# Mutating a minibinder against Photobacterium amidophosphoribosyltransferase

The binder covers a patch of helices and loops on amidophosphoribosyltransferase from Photobacterium, where aromatic and aliphatic side chains lie among lysines, arginines and histidines. Structures and binding changes alike come from a computational model, and none is measured.

Target sequence: MMPKNITAWLSRTSRKLLFRHCSLCQLPLEPNDDYWCKHCLNHFPSSPYCHRCGTSTFQNVEYCGLCLAEPPPWHRLYRLGEYQPPLQQLISQYKFGKKFWLAKPLARQLAKQIAEPAPLLLPVPLHRRRYWQRGFNQSHYLALVLAKELGSDVNHHVLKRRRHTPAQKALTKQQRKSNLANAFSIQNIALPEHVAIVDDVVTTGTTVSLLTQLLLRKGVKKVDIIAVCHTEKPM

Starting binder, 78 residues: MNEQLRRAALEILIEMFEFIRETDEPEKYAPRVENAFSYMADDFFDEEDIEEIREILERFASGGLDADEVISLLRRML

This is the structural model for those sequences.
């Protein structure tokens, strides 16, 4: 029997027809356009940044002064921009608005910056509580679409988020924070020397730093970070 | 089409059903899986896969399969 939402099955073709207009500016699309017209793609907000840490800079640089003094454990960070309009709204629609199609144009914009892609992409695992709210792992789907653009593979089993045990649930908030180093584990399998961690937003970089350090201890030589947004102000 | 990416796309569907298996209201999430599949189908699956996955999702939505059975069927496609 057909699913109750038959339009979801037929909507693959129908959504392409419905997206004959740019989803950003509402002007007509050309035949080869996907969801965004060339004008919106060409004027998509971008800013120069430090390609090591992701902080906004006057012009694109490989290392800012802070990174030269105290480099992060990862090799390169790729981003589209800061977490502010219009990227803020796009990410919100992707995370909470169930607009899965947004992964494709976002991944295409990211892929333009990545000249030497890692052969394996590793999405950041979503905590189970967040999975209940969203129903999917945004970083996993973004990694899949990005891997297609880059010619890379994806393995979402490598990075694992550990569950809180009953004993850990009894801990105070402060005691749980001190256990942050134990929040993640790495599956014991062979990994290539170059991998990339994929997340939708990177804030302080704590999660990706921890994951990077775990991967380096497993013998990985080079870890890149790929995110849609980086925010300079985590609050 | 890359076989590794095909497998990765199947793993996304399996992951969604592993979540659904743990819910009290599995029917609440069927439209989300159908929507996610609709955006993956042309890019990651051939016509035989699309038809097979479509049938599995239809049987789930109708109550003819539970989440564990769907996971088992999808894993056989890996």
């Amino acid at each position: 029997m057909m699913p109750k939402n038959i339009t979801a099955w037929l909507s693959r073709t129908s959504r392409k027809l419905l997206f004959r207009h740019c989803s950003l500016c509402q002007l007509p699309l050309e035949p080869n356009d996907d969801y965004w017209c060339k004008h919106c793609l060409n004027h998509f907000p971008s800013s120069p940044y430090c390609h090591r840490c992701g902080t906004s800079t006057f012009q694109n640089v490989e290392y800012c002064g802070l990174c030269l003094a105290e480099p992060p454990p990862w090799h390169r960070l790729y981003r589209l921009g800061e977490y502010q309009p219009p990227l803020q709204q796009l990410i919100s629609q992707y995370k909470f608005g169930k607009k899965f199609w947004l992964a494709k144009p976002l991944a295409r914009q990211l892929a333009k910056q990545i000249a030497e892609p890692a052969p394996l992409l590793l999405p950041v695992p979503l905590h189970r509580r967040r999975y209940w709210q969203r129903g999917f792992n945004q970083s996993h789907y973004l990694a899949l679409v990005l891997a297609k653009e880059l010619g890379s593979d994806v393995n979402h089993h490598v990075l694992k988020r550990r569950r809180h045990t009953p004993a850990q649930k009894a801990l105070t908030k402060q005691q749980r924070k001190s256990n942050l180093a134990n929040a993640f584990s790495i599956q014991n399998i062979a990994l290539p020397e170059h991998v990339a961690i994929v997340d939708d937003v990177v804030t302080t970089g704590t999660t990706v730093s921890l994951l990077t350090q775990l991967l380096l201890r497993k013998g990985v030589k080079k870890v890149d970070i790929i995110a849609v947004c980086h925010t300079e102000k985590p609050m | 089409m890359n076989e590794q990416l095909r497998r990765a796309a199947l793993e996304i569907l399996i992951e969604m059903f592993e979540f659904i298996r743990e819910t009290d209201e599995p029917e609440k999430y069927a439209p989300r899986v159908e929507n996610a599949f609709s955006y993956m189908a042309d890019d990651f699956f051939d016509e035989e896969d699309i038809e097979e996955i479509r049938e599995i999702l239809e049987r789930f939505a109708s109550g003819g399969l539970d989440a564990d059975e769907v996971i088992s069927l999808l894993r056989r496609m890996l």

The binder meets this surface through its first two helices. Each step mutates the working design, the best so far, and is compared with it.

## Step 1: N35S+R54Q

Binder N35, in helix 2, rests on target F100, while R54, in helix 3, lies near the like-charged target R12. N35S+R54Q makes predicted binding much weaker. The variant has no reliable placement on the target, so the cause is unclear. Both mutations are dropped.

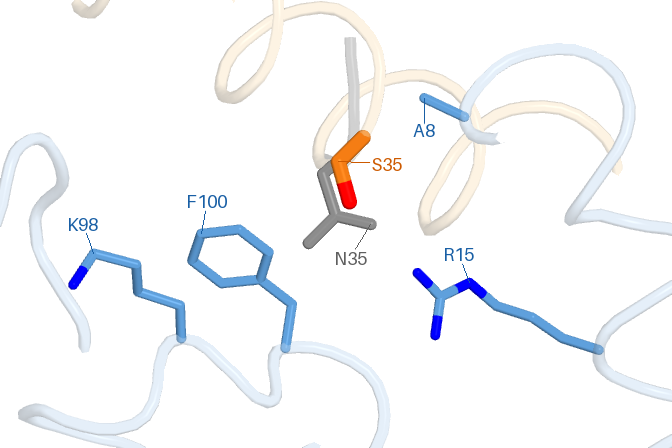
N35S overlaid on the earlier pose near target K98 and F100, with the old side chain gray, the new one orange and target residues blue. These views use one predicted model apiece and draw its polar contacts as dashes; the description keeps to bonds found in a majority of the models.

## Step 2: N35Y+D43E

Binder N35 touches target F100. D43, further along helix 2, forms salt bridges with target K104 and K148. N35Y+D43E leaves predicted binding essentially unchanged. Y35 still meets F100, and E43 keeps both salt bridges, suggesting that the lysines accept either acid. Neither mutation is kept.

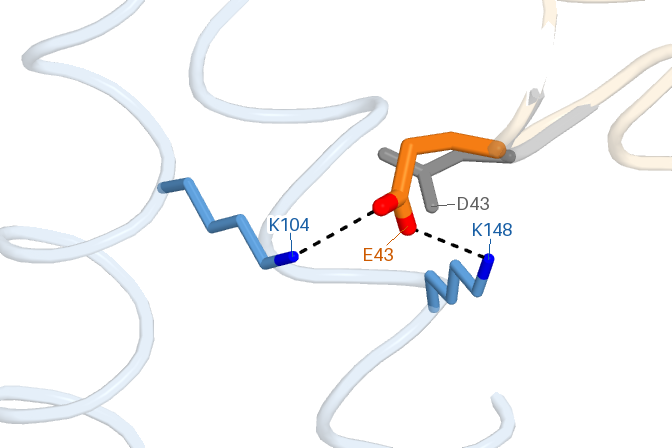
D43E with target K104 and K148.

## Step 3: Q4N

Binder Q4, early in helix 1, lies against target D153. The Q4N variant is predicted to bind more strongly than the working design. N4 adds a hydrogen bond to D153, and binder E11 gains one to target H156. The shorter side chain probably positions its amide better for the aspartate. Q4N joins the working design.

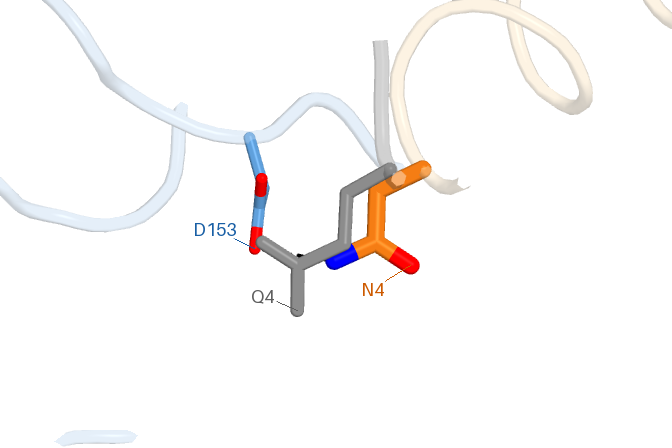
Q4N with target D153.

## Step 4: E11Q+Y39M

Binder E11, in helix 1, hydrogen-bonds to target H156 and H157. Y39, in helix 2, sits against target F100 and W101. For E11Q+Y39M, the modelled interface binds far worse. No dependable pose emerges to show which mutation is responsible, and both are discarded.

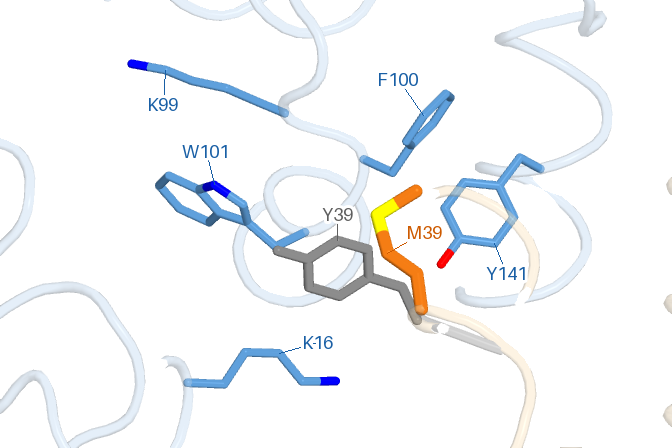
Y39M overlaid on the earlier pose, with target F100, W101 and Y141.

## Step 5: D43Q

Binder D43 forms a salt bridge with target K104 and contacts target K148, partly through a backbone hydrogen bond. Introducing D43Q sharply decreases predicted affinity, and the model cannot place the binder with confidence. Glutamine is about the size of the glutamate tolerated in step 2, so the missing negative charge is the likely cause. D43 stays.

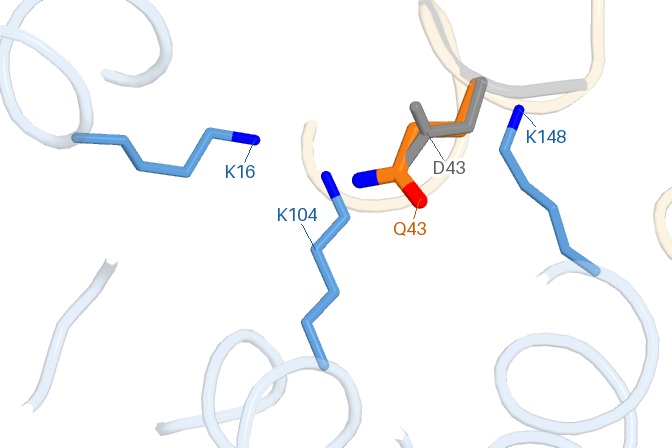
D43Q overlaid on the earlier pose, with target K104 and K148.

## Step 6: A8K+Y29F

Binder A8, in helix 1, grazes target H140, L144 and V154. Y29, in helix 2, has no consistent partner. In predicted binding, A8K+Y29F is severely impaired. The pose is uncertain. Lysine may be too long for the space at position 8, though Y29F could also contribute. Neither is retained.

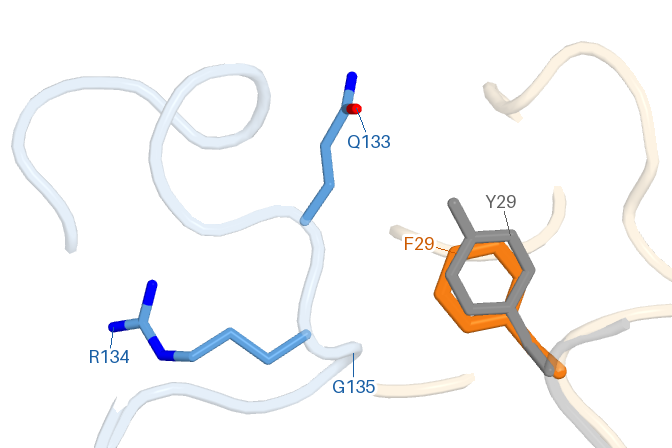
Y29F overlaid on the earlier pose, with target Q133, R134 and G135.

## Step 7: N35Q+A36L

Binder N35 now hydrogen-bonds to the backbone of target K98, and both it and neighboring A36 touch target F100. N35Q+A36L makes predicted binding stronger. Q35 preserves the asparagine's contacts, while L36 reaches target Y141 as well as F100. Leucine plausibly fills nonpolar space between the two rings, although the mutations are not tested apart. Both are carried forward.

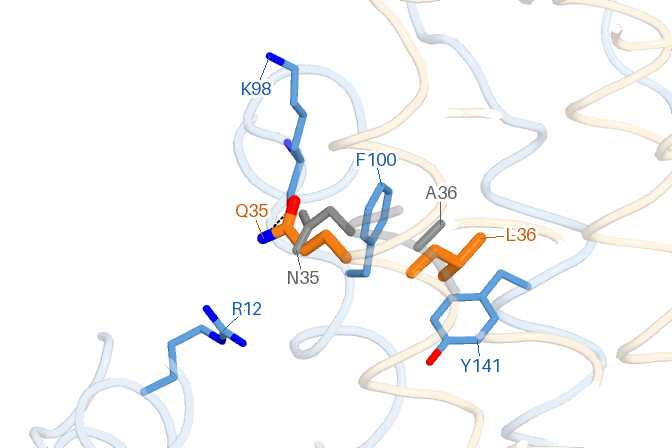
N35Q+A36L with target K98, F100 and Y141.

## Step 8: E11Y+Y39H

Binder E11 lies against target H156 and H157, hydrogen-bonding to the latter, and Y39 meets target F100 and W101. E11Y+Y39H leaves predicted binding about the same. Both new rings keep the packing partners, which may explain why the loss of several hydrogen bonds, including that to H157, is tolerated. The working design stays as it is.

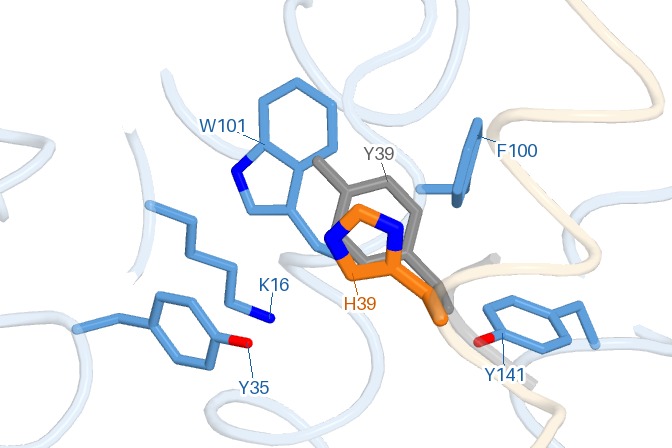
Y39H with target F100, W101 and Y141.

## Step 9: F19A

Binder F19, in helix 1, nestles against target Y131, W132 and G135. The F19A variant is expected to bind less strongly than the working design. Alanine only brushes W132 and G135, and binder Q35 loses its hydrogen bond to target K98. A methyl group probably cannot replace a ring's coverage of this aromatic patch. F19 stays.

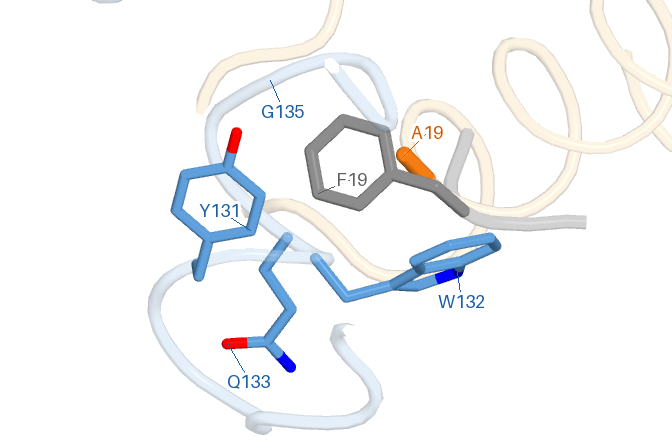
F19A with target Y131, W132 and G135.

## Step 10: A8R+Q35D

Binder A8 makes slight contact with target H140, L144 and V154. Q35 touches target F100 and hydrogen-bonds to the K98 backbone. For A8R+Q35D, the predicted interface binds much worse.

R8 reaches target V154 and N155, hydrogen-bonding to the V154 backbone, but binder E11 loses its bond to target H157. D35 gives up the K98 bond and most contact with F100. Crowding at position 8 and poorer packing at 35 are both plausible causes. The pair is dropped.

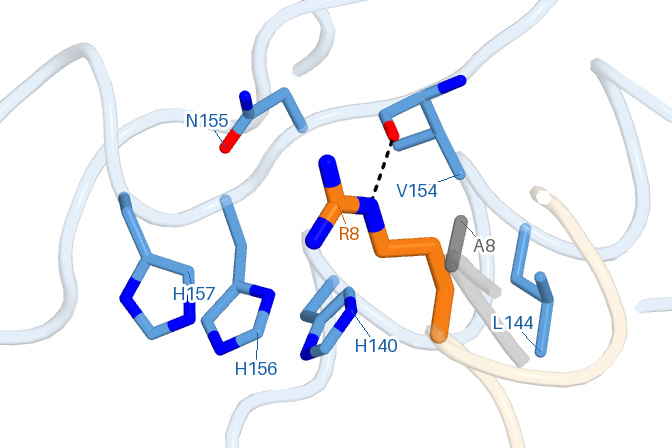
A8R with target H140, L144, V154 and N155.

## Step 11: E15D+Y29R

Binder E15, in helix 1, lies on target Y131 and hydrogen-bonds to target H140, while Y29 has no lasting contact. Introducing E15D+Y29R decreases predicted affinity. D15 trades both contacts for a hydrogen bond to target H156, and R29 bonds to the backbone of target W132. Aspartate may be too short to reach H140, though its effect is not isolated. Neither mutation is kept.

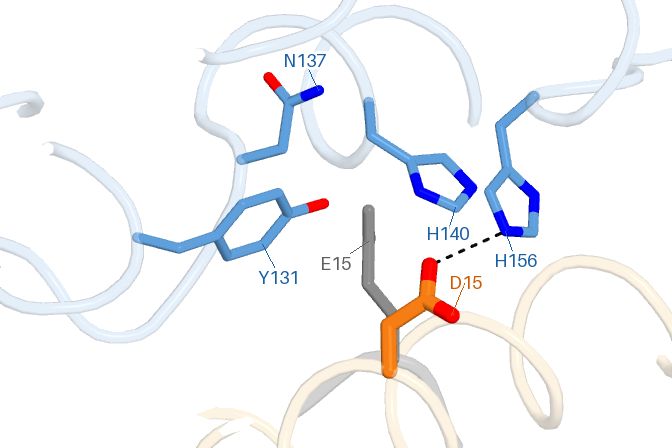
E15D with target Y131, H140 and H156.

## Step 12: A8S+Y39V

Binder A8 sits at the edge of contact with target H140, L144 and V154, and Y39 rests on target F100 and W101. In predicted binding, A8S+Y39V is improved.

S8 hydrogen-bonds to H140, and V39 keeps both aromatic partners. Binder E15 gains a bond to target H156 while losing its packing on Y131. Serine seems to add a polar group where lysine and arginine may be too bulky, but valine could share the credit. Both enter the working design.

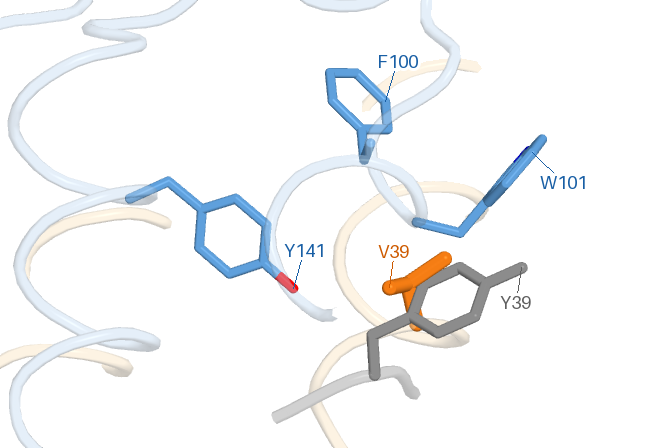
Y39V with target F100, W101 and Y141.

## Step 13: F44V

Binder F44, in helix 2, covers target L144, V145 and K148. F44V makes predicted binding weaker. Valine reaches only L144, and hydrogen bonds to target D153 and Y131 disappear elsewhere. The smaller side chain likely leaves part of this nonpolar surface uncovered. F44 stays.

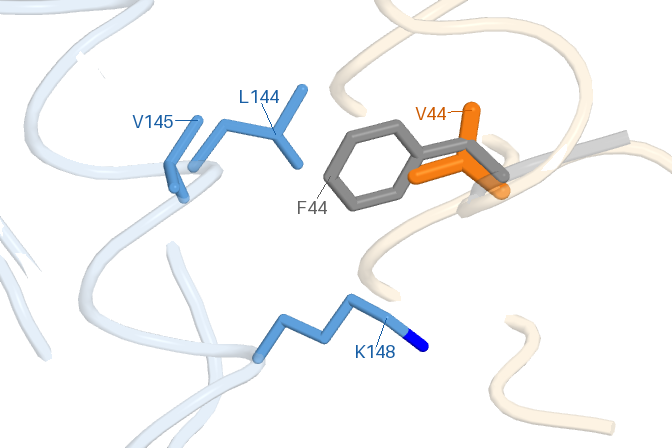
F44V with target L144, V145 and K148.

## Step 14: I12K+E47R

Binder I12, in helix 1, fits against target H140, Y141 and L144. E47, in helix 3, has no regular partner. I12K+E47R weakens predicted binding to the target.

K12 keeps H140 but leaves Y141 and L144, instead touching target F136 and hydrogen-bonding to the N137 backbone. Binder E15 loses its bond to H140, and R47 finds no steady contact. A charge in this largely nonpolar site is the likelier cause, though it is not tested alone. Both mutations are discarded.

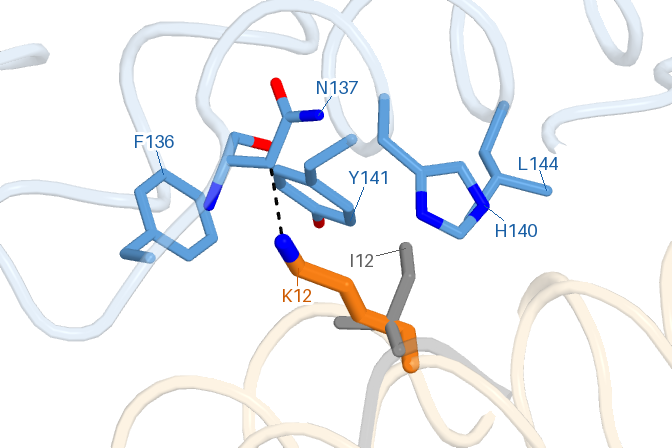
I12K with target F136, N137, H140, Y141 and L144.

## Step 15: L5Q+E11Y

Binder L5, in helix 1, touches target L144, A147 and K148, while E11 hydrogen-bonds to target H156 and H157. The L5Q+E11Y variant is predicted to bind about as strongly as the working design.

Q5 still meets L144 and K148 and adds hydrogen bonds to the backbones of target A147 and S152. Y11 lies against the histidines without bonding to them, and binder N4 loses its bond to target D153. Gains and losses may cancel. Neither mutation is adopted.

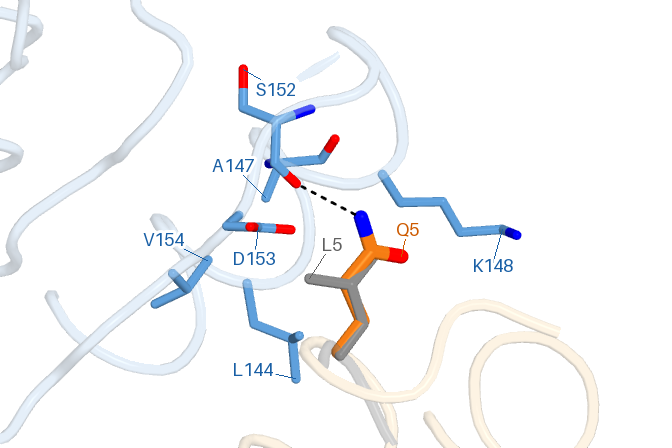
L5Q with target L144, A147, K148 and S152.

## Step 16: F44D

Binder F44 spans target L144, V145 and K148. For F44D, the modelled interface binds far worse. The binder takes a different pose, in which D44 has no stable target contact. Together with F44V, this suggests that the site needs nonpolar bulk, and that an acid is no substitute even beside a lysine. F44 is retained.

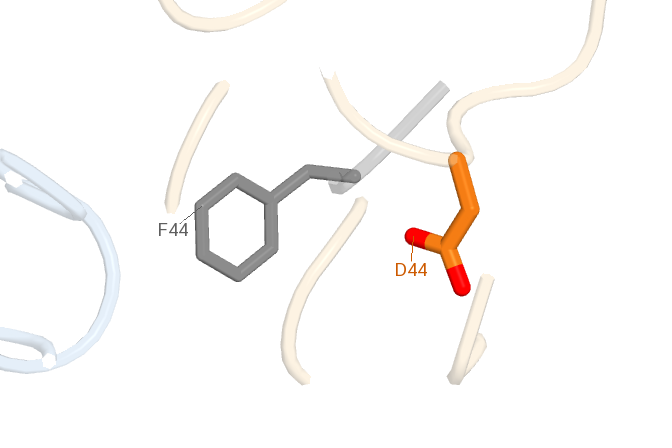
F44D with the earlier binder overlaid on the new pose, and no target residue near enough to draw.

## Step 17: L5M+Q35V

Binder L5 contacts target L144, A147 and K148. Q35 lies on target F100 and hydrogen-bonds to the K98 backbone. Introducing L5M+Q35V greatly decreases predicted affinity.

M5 keeps the leucine's partners. V35 touches F100 and target W101 but cannot make the side-chain bond to K98, and binder L36 loses target Y141. Since that bond is also lost without penalty in step 8, the contacts do not fully explain so large a drop. Both mutations are dropped.

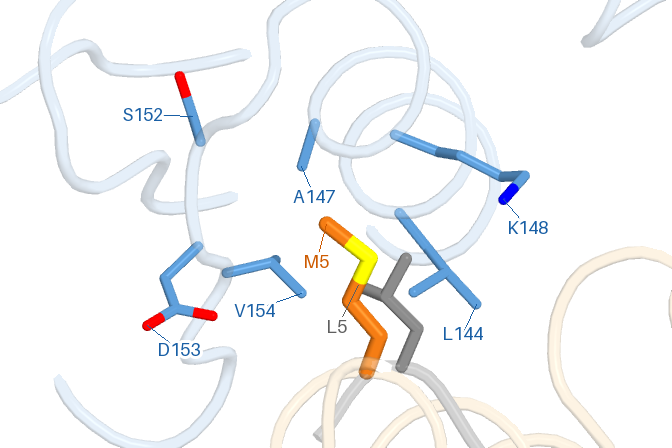
L5M with target L144, A147 and K148.

## What this target wants from a binder

The best design is the working design from step 12, carrying Q4N+A8S+N35Q+A36L+Y39V. It is predicted to bind far better than the start, with a confidently modelled interface.

Final binder: MNENLRRSALEILIEMFEFIRETDEPEKYAPRVEQLFSVMADDFFDEEDIEEIREILERFASGGLDADEVISLLRRML

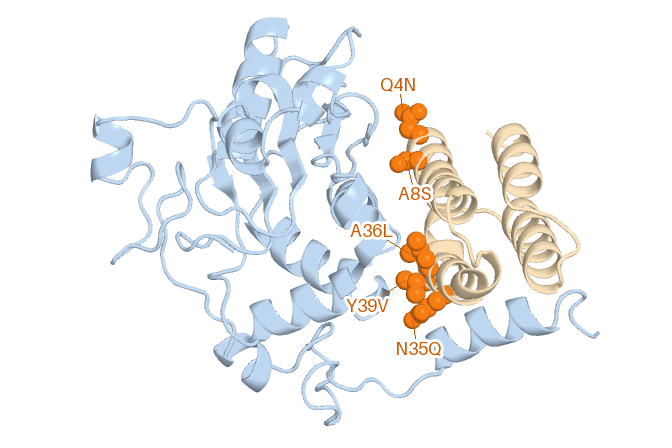
The final complex, with the target pale blue, the binder pale orange and the side chains that differ from the start as orange spheres.

The predictions favor large nonpolar side chains at two binder positions, each supported by single mutations: F19 against target Y131 and W132, and F44 against target L144, V145 and K148. They also favor an acid at binder position 43 beside target K104, with aspartate preferred to glutamine and glutamate apparently tolerated.

Along helix 1, they favor asparagine at position 4 for target D153. Paired mutations point more tentatively to small, polar S8 and long, acidic E15 for target H140, and to nonpolar I12 against target Y141 and L144. On helix 2, the favored combination is Q35, L36 and V39 around target F100, W101 and Y141, so position 39 need not be aromatic. Binder positions 5 and 11 show some latitude, accepting glutamine and tyrosine respectively without a net gain.

The predictions argue against shrinking either phenylalanine, putting an acid at position 44 or removing the charge at 43. Less certainly, they disfavor long basic side chains at 8, lysine at 12, and serine, aspartate or valine at 35. A new hydrogen bond alone is a poor guide, since several variants gain one and are still predicted to bind worse.